Nanobody substitutions against the molybdopterin synthase catalytic subunit

The target was the catalytic subunit of a bacterial molybdopterin synthase, an enzyme of molybdenum cofactor biosynthesis. Its site spanned helices, strands and loops, with both hydrophobic and charged side chains. Every structure and every effect on binding described here was predicted by computation, not measured.

Target sequence: MDITLTLAELKKKPGFADNVGMVLVHNGVVRGWSRKDHAPVTSVRVTPDRARMDAICRELEARPGIFCILAEAVEGECRPGDDLLFLVVAGDIRENVKAVFAELLDRIKAEAVIKQECTA

Starting nanobody (VHH): EVQLVESGGGLVQPGRSLTLSCAASGFLFHNYIMGWYRQAPGKQRELVAAIDNKVTEYADSVKGRFTISRDNAKNSIYLQMNSLRPEDTALYYCAAYSLLKGGRRYWGQGTQVTVSS

Predicted starting complex, target first:
Amino acid sequence: MDITLTLAELKKKPGFADNVGMVLVHNGVVRGWSRKDHAPVTSVRVTPDRARMDAICRELEARPGIFCILAEAVEGECRPGDDLLFLVVAGDIRENVKAVFAELLDRIKAEAVIKQECTA
Amino acid sequence: EVQLVESGGGLVQPGRSLTLSCAASGFLFHNYIMGWYRQAPGKQRELVAAIDNKVTEYADSVKGRFTISRDNAKNSIYLQMNSLRPEDTALYYCAAYSLLKGGRRYWGQGTQVTVSS
Repeated sequence: MDITLTLAELKKKPGFADNVGMVLVHNGVVRGWSRKDHAPVTSVRVTPDRARMDAICRELEARPGIFCILAEAVEGECRPGDDLLFLVVAGDIRENVKAVFAELLDRIKAEAVIKQECTA
Repeated sequence: EVQLVESGGGLVQPGRSLTLSCAASGFLFHNYIMGWYRQAPGKQRELVAAIDNKVTEYADSVKGRFTISRDNAKNSIYLQMNSLRPEDTALYYCAAYSLLKGGRRYWGQGTQVTVSS
């Protein structure tokens, strides 16, 4: 995933200049230690529920002031330093975008991305 | 991997209708602008219709006759082609344009539409 190219393509969408005042990006990365016990992480297996991700994105894209939502999760084995999740929210003003971004991130992590850590 | 499978092509008489279908798999359907392109013999592939979550776009030559639609639950797009003309004869391709993959475009194998008396 290349965020610079993604943002360039997003800016080409009709209506972007008229409707977008903020773009927030989440780049979830595999950390080298587990939040549970700080044990070293050797790998993480990621299993996305793509239908659930799609449904959440569609729901939240309908909220006031939201222009576009993009989401991508890696499937398979990841190592520390690898990207595993990518979320983009573009919208009119920061109040609308921040609120939706926070809800998107929480719901995607809770409902649509299953992670299994392998620790030393 | 991205997979696009078209269906619904055939031989029809002028003035009749056809519906093309495209089933998509292997990606988050929401992240893509979907579309139909066509290529007549000896011509370049041209856009016929495109759809994202908010906007549809049509080539001038098909406006008022063709309608693109999207069924997100089935990961499918459709092209309703009414009032077909011999000039609509072409190989019709389903396409997916990824905003997250730097604008990479993916193509199906195509379905033939032939309009003749």

Numbering runs sequentially along each chain and follows no antibody scheme. All substitutions were in the binder, and each candidate was made from and compared with the parent, the best design so far. The starting nanobody could not be placed reliably on the target.

1. With p.Phe27Leu in CDR1, predicted affinity was essentially unchanged, and the parent stayed. Neither design had a dependable pose, so there were no contacts to compare.

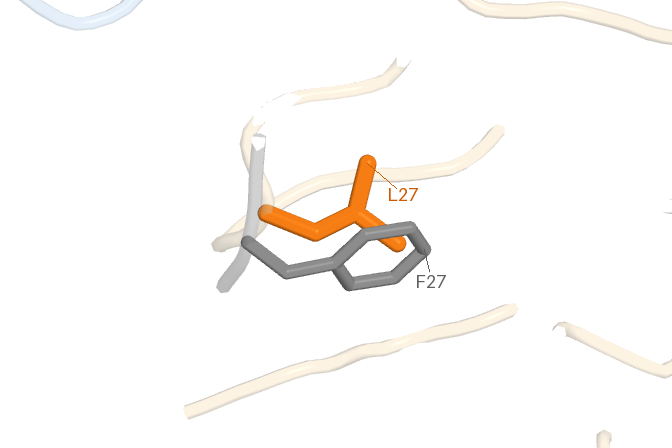
Close-up of p.Phe27Leu, with the old side chain gray and the new one orange; target residues, blue in other close-ups, are too distant to appear. Each close-up shows one of several predicted models, with close polar atoms joined by dashes; the description keeps to bonds found in a majority of the models.

2. Combining p.Leu28Val in CDR1, p.Val55Asp in CDR2, and p.Lys101Phe and p.Gly102Pro in CDR3 increased predicted affinity greatly, and this candidate became the parent. A credible pose emerged, with binder Val28 against target Arg50, Met53 and Asp54. Binder Phe101 lay against target Met1 and Phe86, and binder Pro102 against target Leu5 and Glu9, while binder Asp55 only grazed target Pro14. An aromatic ring plausibly suited its hydrophobic neighbours better than lysine, and proline may have stiffened CDR3, but no substitution could be credited alone.

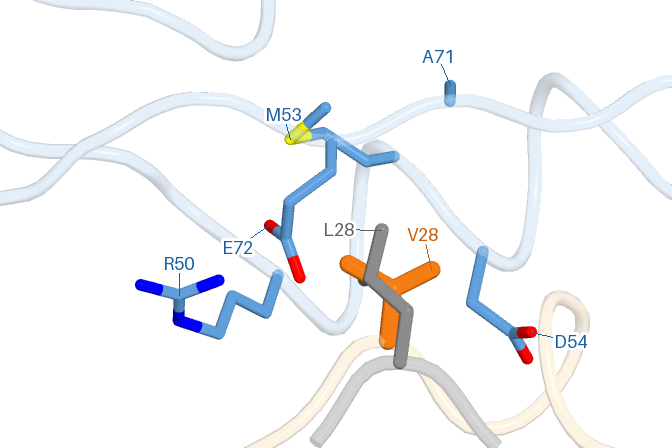
The p.Leu28Val substitution beside target Arg50, Met53, Asp54, Ala71 and Glu72.

3. The predicted effect of p.Asn31Tyr in CDR1 with p.Pro102Asn in CDR3 was strongly negative. In the parent, Asn31 had touched target Leu70 and hydrogen-bonded to the backbone of target Ala71, while Pro102 had rested on target Leu5 and Glu9. The candidate had no reliable pose. Tyrosine may have been too bulky, the loop may have needed proline, or both.

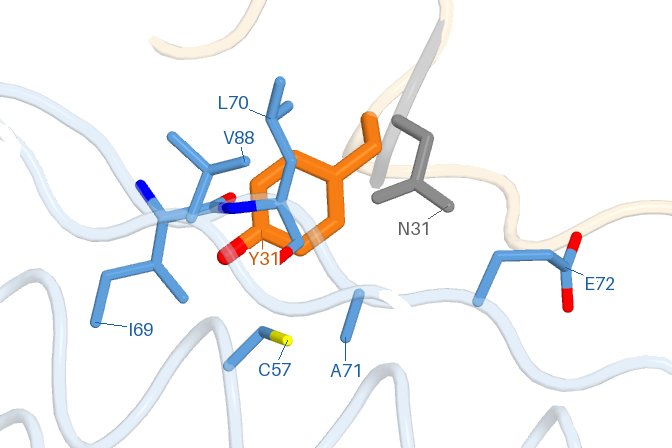
The p.Asn31Tyr substitution laid onto the parent's pose, near target Cys57, Ile69, Leu70 and Ala71.

4. With p.Asn53Arg in CDR2, predicted affinity was higher, and the substitution was carried forward. Asparagine had hydrogen-bonded to target Glu61; arginine formed a salt bridge with it and also bonded to the backbone of target Ile69. Its charge and reach apparently outweighed the proximity of positively charged target Lys13. Other contacts rearranged, with binder His30 giving up its own bond to that backbone and settling against target Glu61.

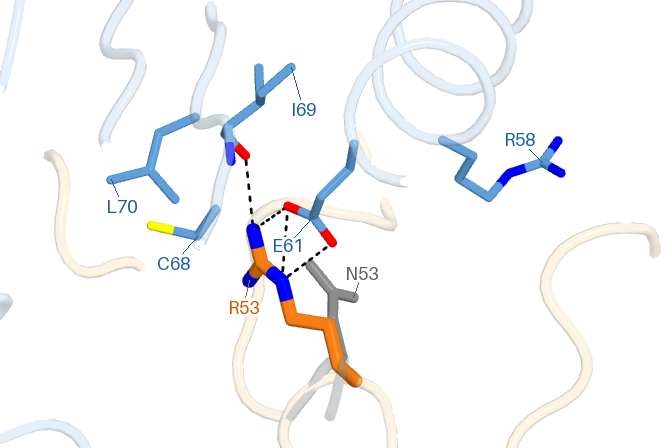
The p.Asn53Arg substitution among target Arg58, Glu61, Cys68, Ile69 and Leu70.

5. Pairing p.Phe27Leu in CDR1 with p.Arg104Leu in CDR3 increased predicted affinity, and both were kept. Binder Phe27 had brushed target Arg50 and Glu72, and leucine brushed only the former. Binder position 104 made no lasting contact in either form, and some contacts elsewhere disappeared. The contacts did not explain the gain, and candidate 1, which lacked a dependable pose, could not settle which substitution mattered.

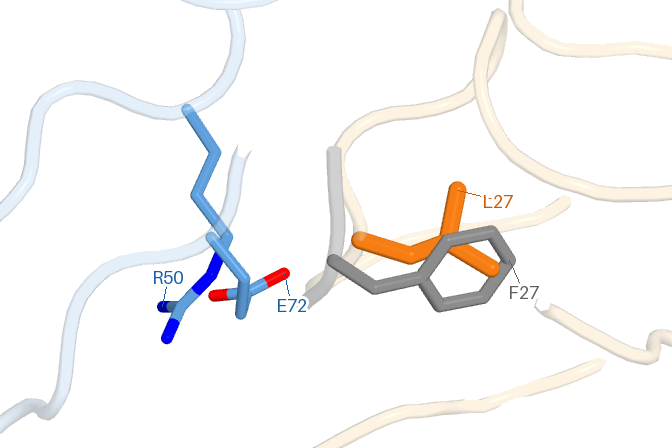
The p.Phe27Leu substitution near target Arg50 and Glu72.

6. For p.Val28Thr, p.Arg53Ser, p.Phe101Asn and p.Pro102Val, spread across all three CDRs, predicted affinity was much lower. Binder Thr28 lost valine's contact with target Arg50, and binder Ser53 offered only a hydrogen bond to target Glu61 in place of arginine's salt bridge and backbone bond. Binder Asn101 scarcely reached target Met1, whereas phenylalanine had lain against target Met1 and Glu72. Binder Val102 still met target Leu5 and also reached Glu9. Lost packing and charge pairing probably both contributed.

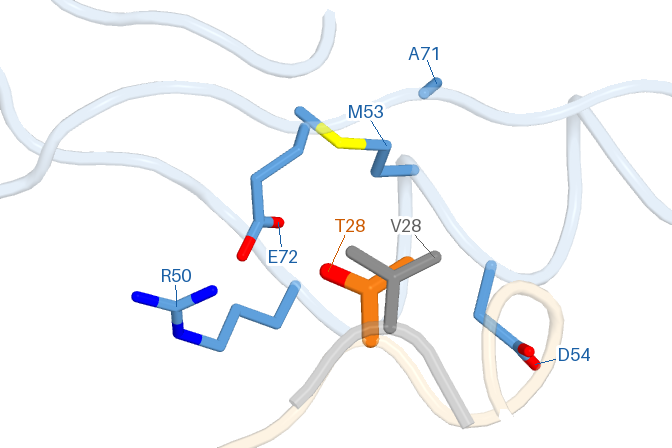
The p.Val28Thr substitution with target Arg50, Met53, Asp54, Ala71 and Glu72.

7. The CDR2 substitution p.Asp52Ser decreased predicted affinity sharply. Aspartate had formed a salt bridge with target Lys13, which the short, neutral serine hardly touched, and binder Leu99 lost contact with the same lysine. The charge pair therefore appeared important, perhaps partly because it offset repulsion between target Lys13 and binder Arg53.

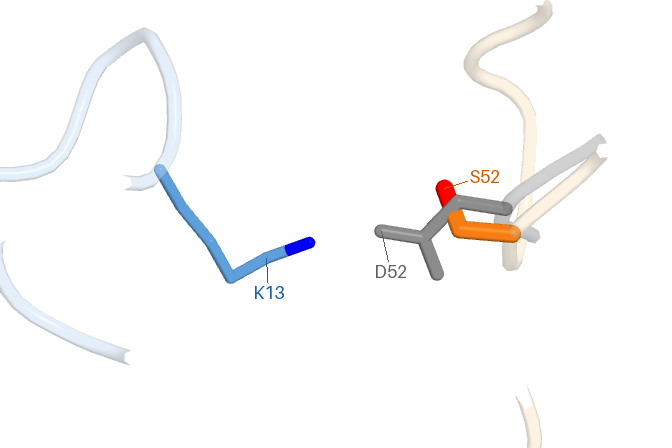
The p.Asp52Ser substitution beside target Lys13.

8. The predicted effect of p.Arg105Glu in CDR3 was positive, making this candidate the parent. Neither side chain contacted the target consistently. Nearby, binder Leu100 took over from Leu99 a backbone hydrogen bond to target Thr6, binder Phe101 regained target Phe86, and binder Pro102 reached target Thr6. Binder Leu99 also left target Leu10 and Lys13. The charge reversal may have acted indirectly, by changing how the loop sat.

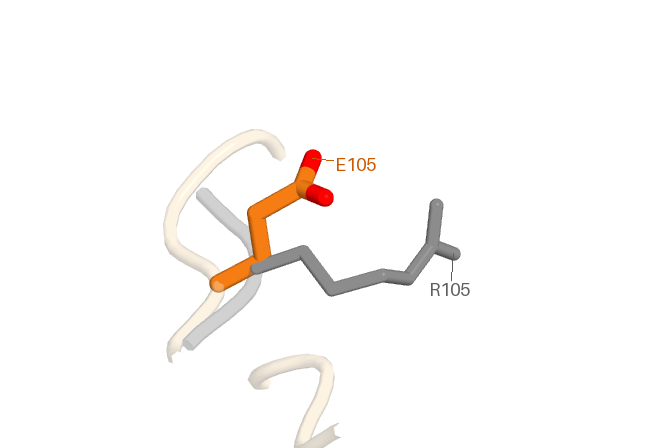
The p.Arg105Glu substitution, with no target residue near enough to draw.

9. With p.Pro102Asp in CDR3, predicted affinity decreased greatly. Proline had nestled against target Leu5, Thr6 and Glu9, whereas aspartate held no stable contact. Binder Phe101 also lost target Phe86, and binder Phe29 lost its backbone hydrogen bond to target Asp54. Likely causes were the loss of a rigid, nonpolar ring and the arrival of a negative charge near target Glu9.

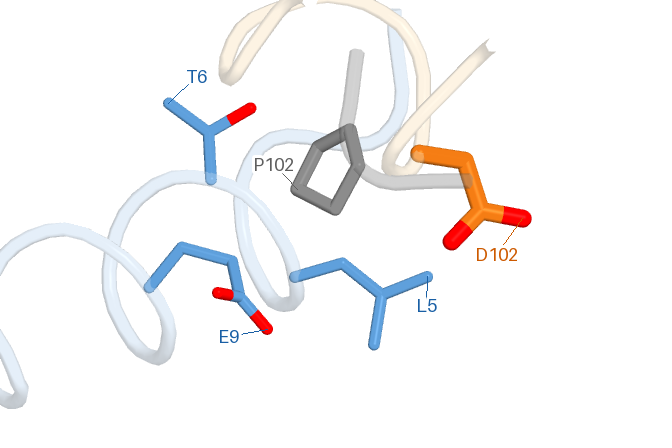
The p.Pro102Asp substitution next to target Leu5, Thr6 and Glu9.

10. Together, p.Val28Thr in CDR1, p.Arg53Lys in CDR2, and p.Tyr97Phe and p.Leu100Val in CDR3 had a large negative predicted effect. No trustworthy pose remained. The parent's Tyr97 had made no persistent contact, but its Val28 and Arg53 were in the interface, and its Leu100 had lain against target Met1, Leu70, Ala71 and Glu72. Valine is shorter than leucine, and lysine has fewer hydrogen-bonding options than arginine, but the individual costs could not be separated.

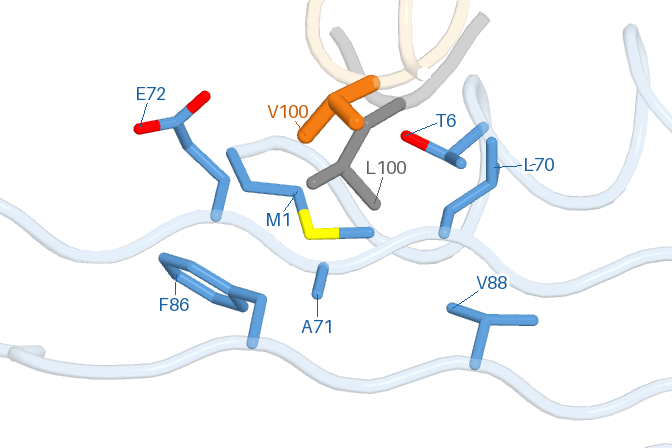
The p.Leu100Val substitution with target Met1, Thr6, Leu70, Ala71 and Glu72.

11. After p.Val28Met in CDR1, predicted affinity was lower. Methionine kept valine's contacts with target Arg50, Met53 and Asp54 and added target Ala71. However, binder Phe29 lost its backbone bond to target Asp54, and binder His30 left target Cys57. The longer side chain seemed to gain its extra contact by unsettling its neighbours.

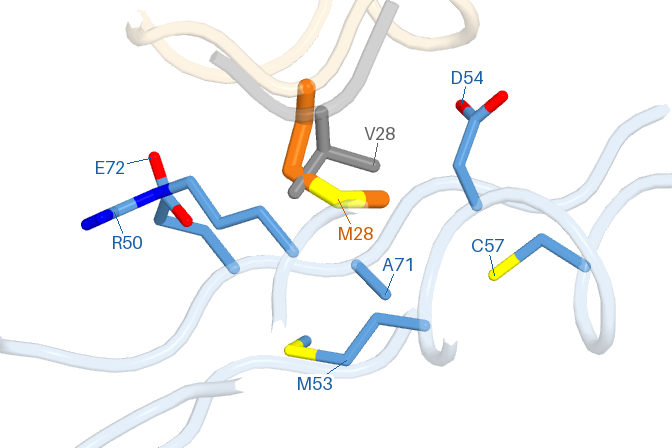
The p.Val28Met substitution among target Arg50, Met53, Asp54, Cys57 and Ala71.

12. Introducing p.Leu100Tyr in CDR3 made predicted affinity far lower. The backbone bond to target Thr6 and contact with target Leu70 survived, but tyrosine exchanged target Met1, Ala71 and Glu72 for Glu9 and Leu10. Binder His30 gained other hydrogen bonds while losing its hold on target Glu61. The larger ring probably did not fit the space leucine had filled.

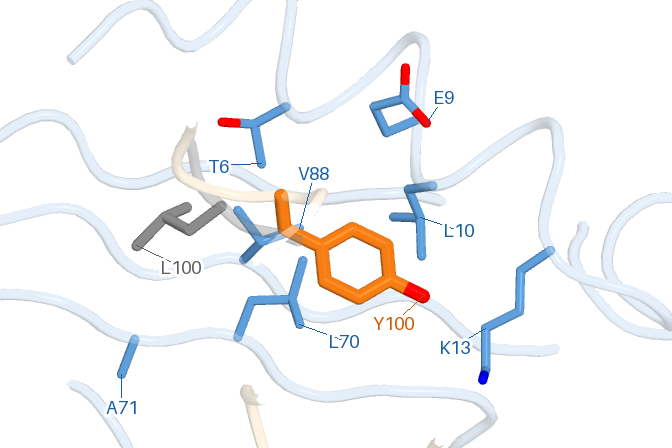
The p.Leu100Tyr substitution near target Thr6, Glu9, Leu10, Leu70 and Ala71.

13. For p.Arg53His in CDR2, the predicted effect was strongly negative. Histidine hydrogen-bonded to target Glu61 but reproduced neither arginine's salt bridge nor its bond to the backbone of target Ile69. Binder His30 picked up that backbone bond without making good the loss. As in candidate 4, the long, positive arginine appeared to suit this spot better than a shorter, largely neutral side chain.

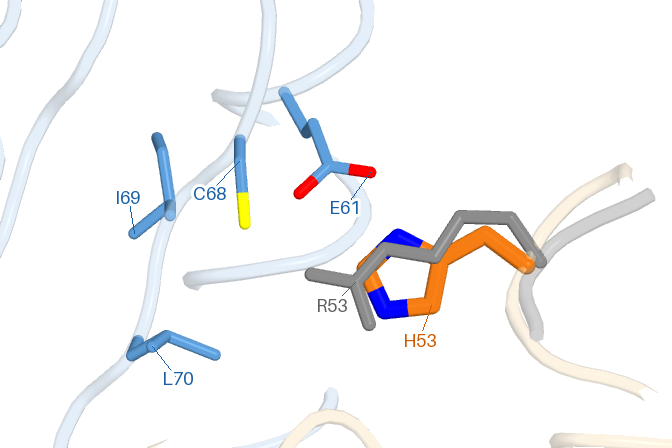
The p.Arg53His substitution beside target Glu61, Cys68, Ile69 and Leu70.

14. The CDR1 pair p.Val28Thr and p.Phe29Asp decreased predicted affinity steeply. In a shifted pose, binder Thr28 merely skimmed target Arg50. Binder Phe29 had bonded through its backbone to target Asp54, whereas aspartate sat near the like-charged target Glu72. Binder His30 lost contacts with target Cys57, Arg58 and Glu61, and new CDR2 contacts did not compensate. Added polarity and charge repulsion may together have displaced the loop.

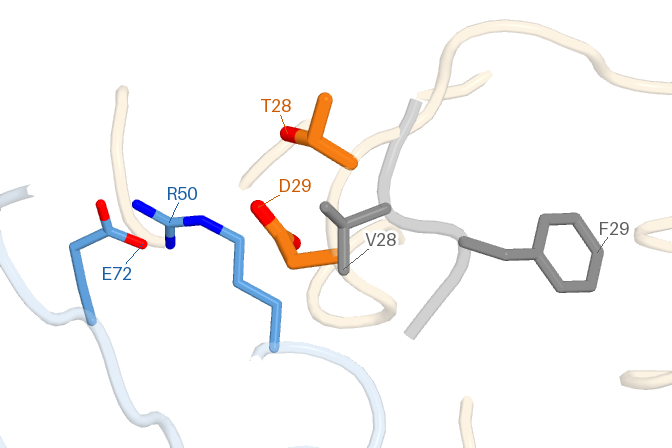
The p.Val28Thr and p.Phe29Asp substitutions near target Arg50 and Glu72, with the parent laid onto the new pose.

15. With p.Gly26Ser, p.Leu27Trp and p.Val28Ile in CDR1 and p.Phe101Leu in CDR3, predicted affinity was much lower. The pose moved, and binder Trp27 took the surface on target Arg50, Met53 and Asp54 that valine had occupied, leaving binder Ile28 without a stable contact. Binder Ser26 hydrogen-bonded to target Asp54, but binder Phe29 and His30 lost their backbone bonds to it. Binder Leu101 lacked phenylalanine's contact with target Met1. Tryptophan may have pushed CDR1 out of register, though it was not tested alone.

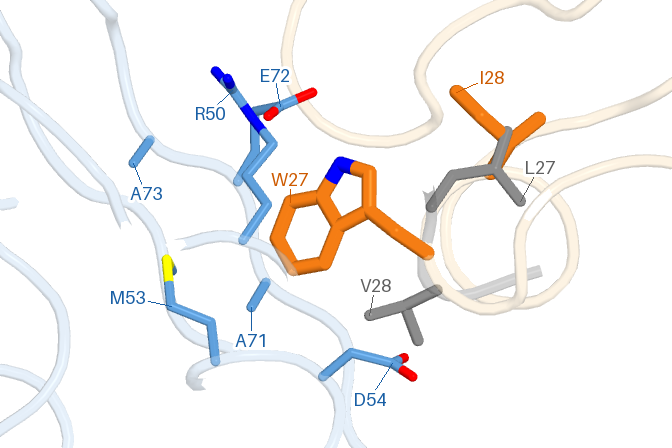
The p.Leu27Trp and p.Val28Ile substitutions by target Arg50, Met53, Asp54, Ala71 and Glu72, with the parent laid onto the new pose.

16. Combining p.His30Lys and p.Asn31Ile in CDR1 with p.Leu99Met and p.Pro102Leu in CDR3 had a strongly negative predicted effect. The candidate could not be placed with confidence. Binder His30 had engaged the target helix from Asp54 to Glu61, binder Asn31 and Leu99 had shared target Leu70, and binder Pro102 had met the target's N-terminal helix. Disturbing both loops probably removed too much support, with no single cause identifiable.

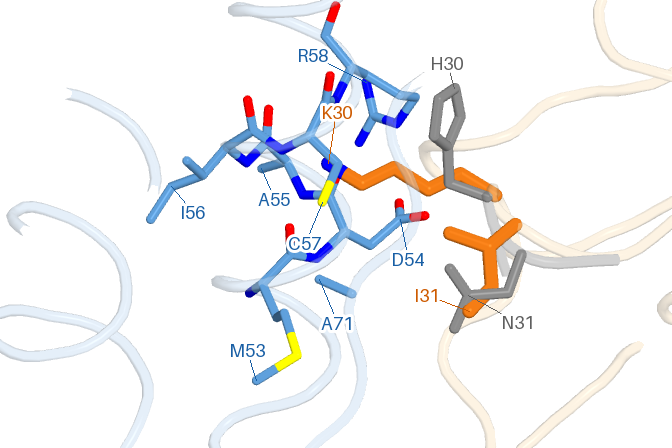
The p.His30Lys and p.Asn31Ile substitutions laid onto the parent's pose, near target Met53, Asp54, Cys57, Arg58 and Ala71.

17. The CDR3 substitution p.Leu100Thr greatly decreased predicted affinity. Threonine kept most of leucine's contacts and added a hydrogen bond to target Glu72, but no longer reached target Ala71. Binder Phe101 lost target Phe86, and binder Pro102 lost target Thr6. New hydrogen bonds apparently could not replace leucine's nonpolar bulk. Together with the tyrosine result, this suggested a need for a medium-sized hydrophobic side chain.

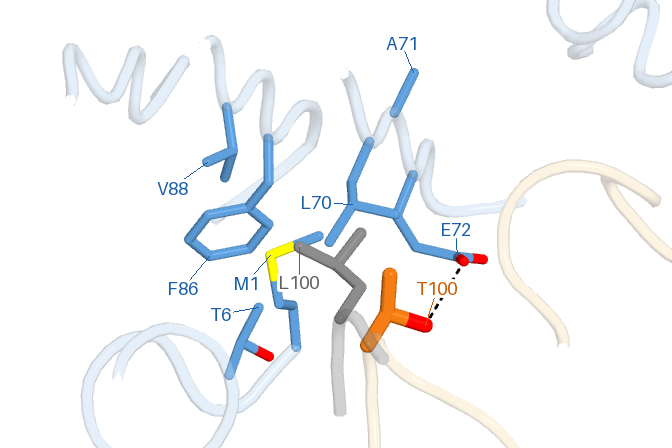
The p.Leu100Thr substitution among target Met1, Thr6, Leu70, Ala71, Glu72 and Phe86.

18. With p.Asn31Val in CDR1, predicted affinity decreased. Valine still touched target Leu70 but could not make asparagine's hydrogen bond to the backbone of target Ala71. Binder Pro102 also left target Thr6, and new contacts from binder Tyr32 and Leu99 did not compensate. This stretch of target backbone seemed to favor a polar partner.

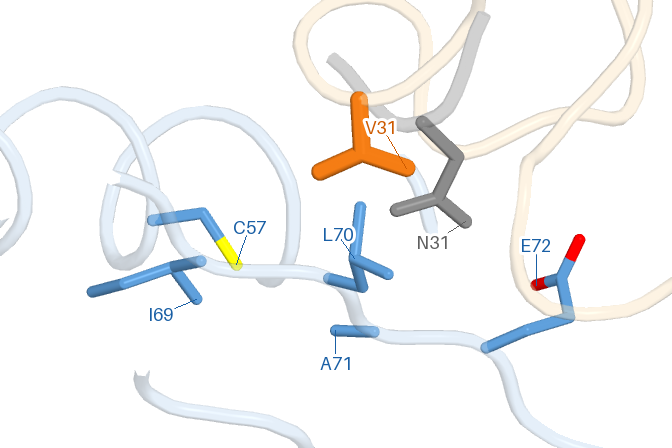
The p.Asn31Val substitution beside target Cys57, Ile69, Leu70, Ala71 and Glu72.

19. The predicted effect of p.Phe101Thr in CDR3 was negative. Phenylalanine had spanned target Met1, Glu72 and Phe86, while threonine only brushed the methionine. Binder Leu100 also lost target Ala71. A small polar side chain probably could not cover the surface that the ring had buried.

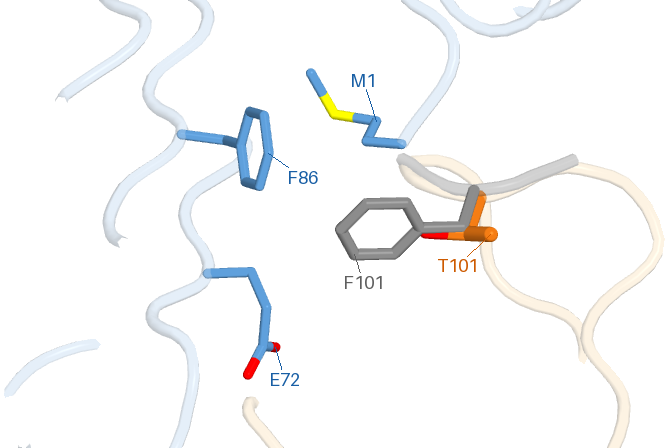
The p.Phe101Thr substitution with target Met1, Glu72 and Phe86.

The best design overall was candidate 8, with a confidently modelled interface and far higher predicted affinity than the start. It carried p.Phe27Leu, p.Leu28Val, p.Asn53Arg, p.Val55Asp, p.Lys101Phe, p.Gly102Pro, p.Arg104Leu and p.Arg105Glu.

Final sequence: EVQLVESGGGLVQPGRSLTLSCAASGLVFHNYIMGWYRQAPGKQRELVAAIDRKDTEYADSVKGRFTISRDNAKNSIYLQMNSLRPEDTALYYCAAYSLLFPGLEYWGQGTQVTVSS

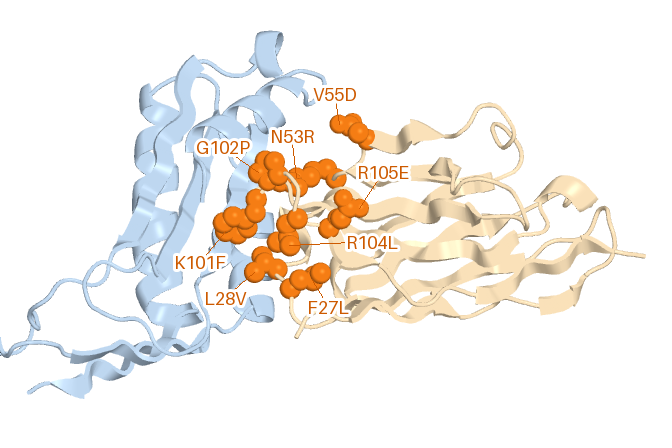
The whole final complex, with the target pale blue, the binder pale orange and side chains that differ from the start as orange spheres.

Against this target, the predictions favored an interface shared by all three CDRs. In CDR1, they preferred compact Val28 against target Arg50, Met53 and Asp54, and polar Asn31 bonding to the backbone of target Ala71. Between them, binder Phe29 and His30 bonded through their backbones to target Asp54, though neither was substituted alone. In CDR2, they favored complementary charges, with binder Asp52 paired to target Lys13 and binder Arg53 reaching target Glu61 and the backbone of target Ile69.

In CDR3, the predictions favored a closely fitted hydrophobic run: medium-sized Leu100 against target Met1 and Leu70 to Glu72, aromatic Phe101 against target Met1, Glu72 and Phe86, and rigid Pro102 against the target's N-terminal helix. Glutamate was also preferred to arginine at binder position 105, despite making no lasting contact. The predictions argued against removing either CDR2 charge, lengthening binder residue 28, removing the polar group at 31, making 100 bulky or polar, putting a small polar residue at 101, or placing an acid at 102. Extra contacts tended not to raise predicted affinity when they displaced those of neighbouring residues.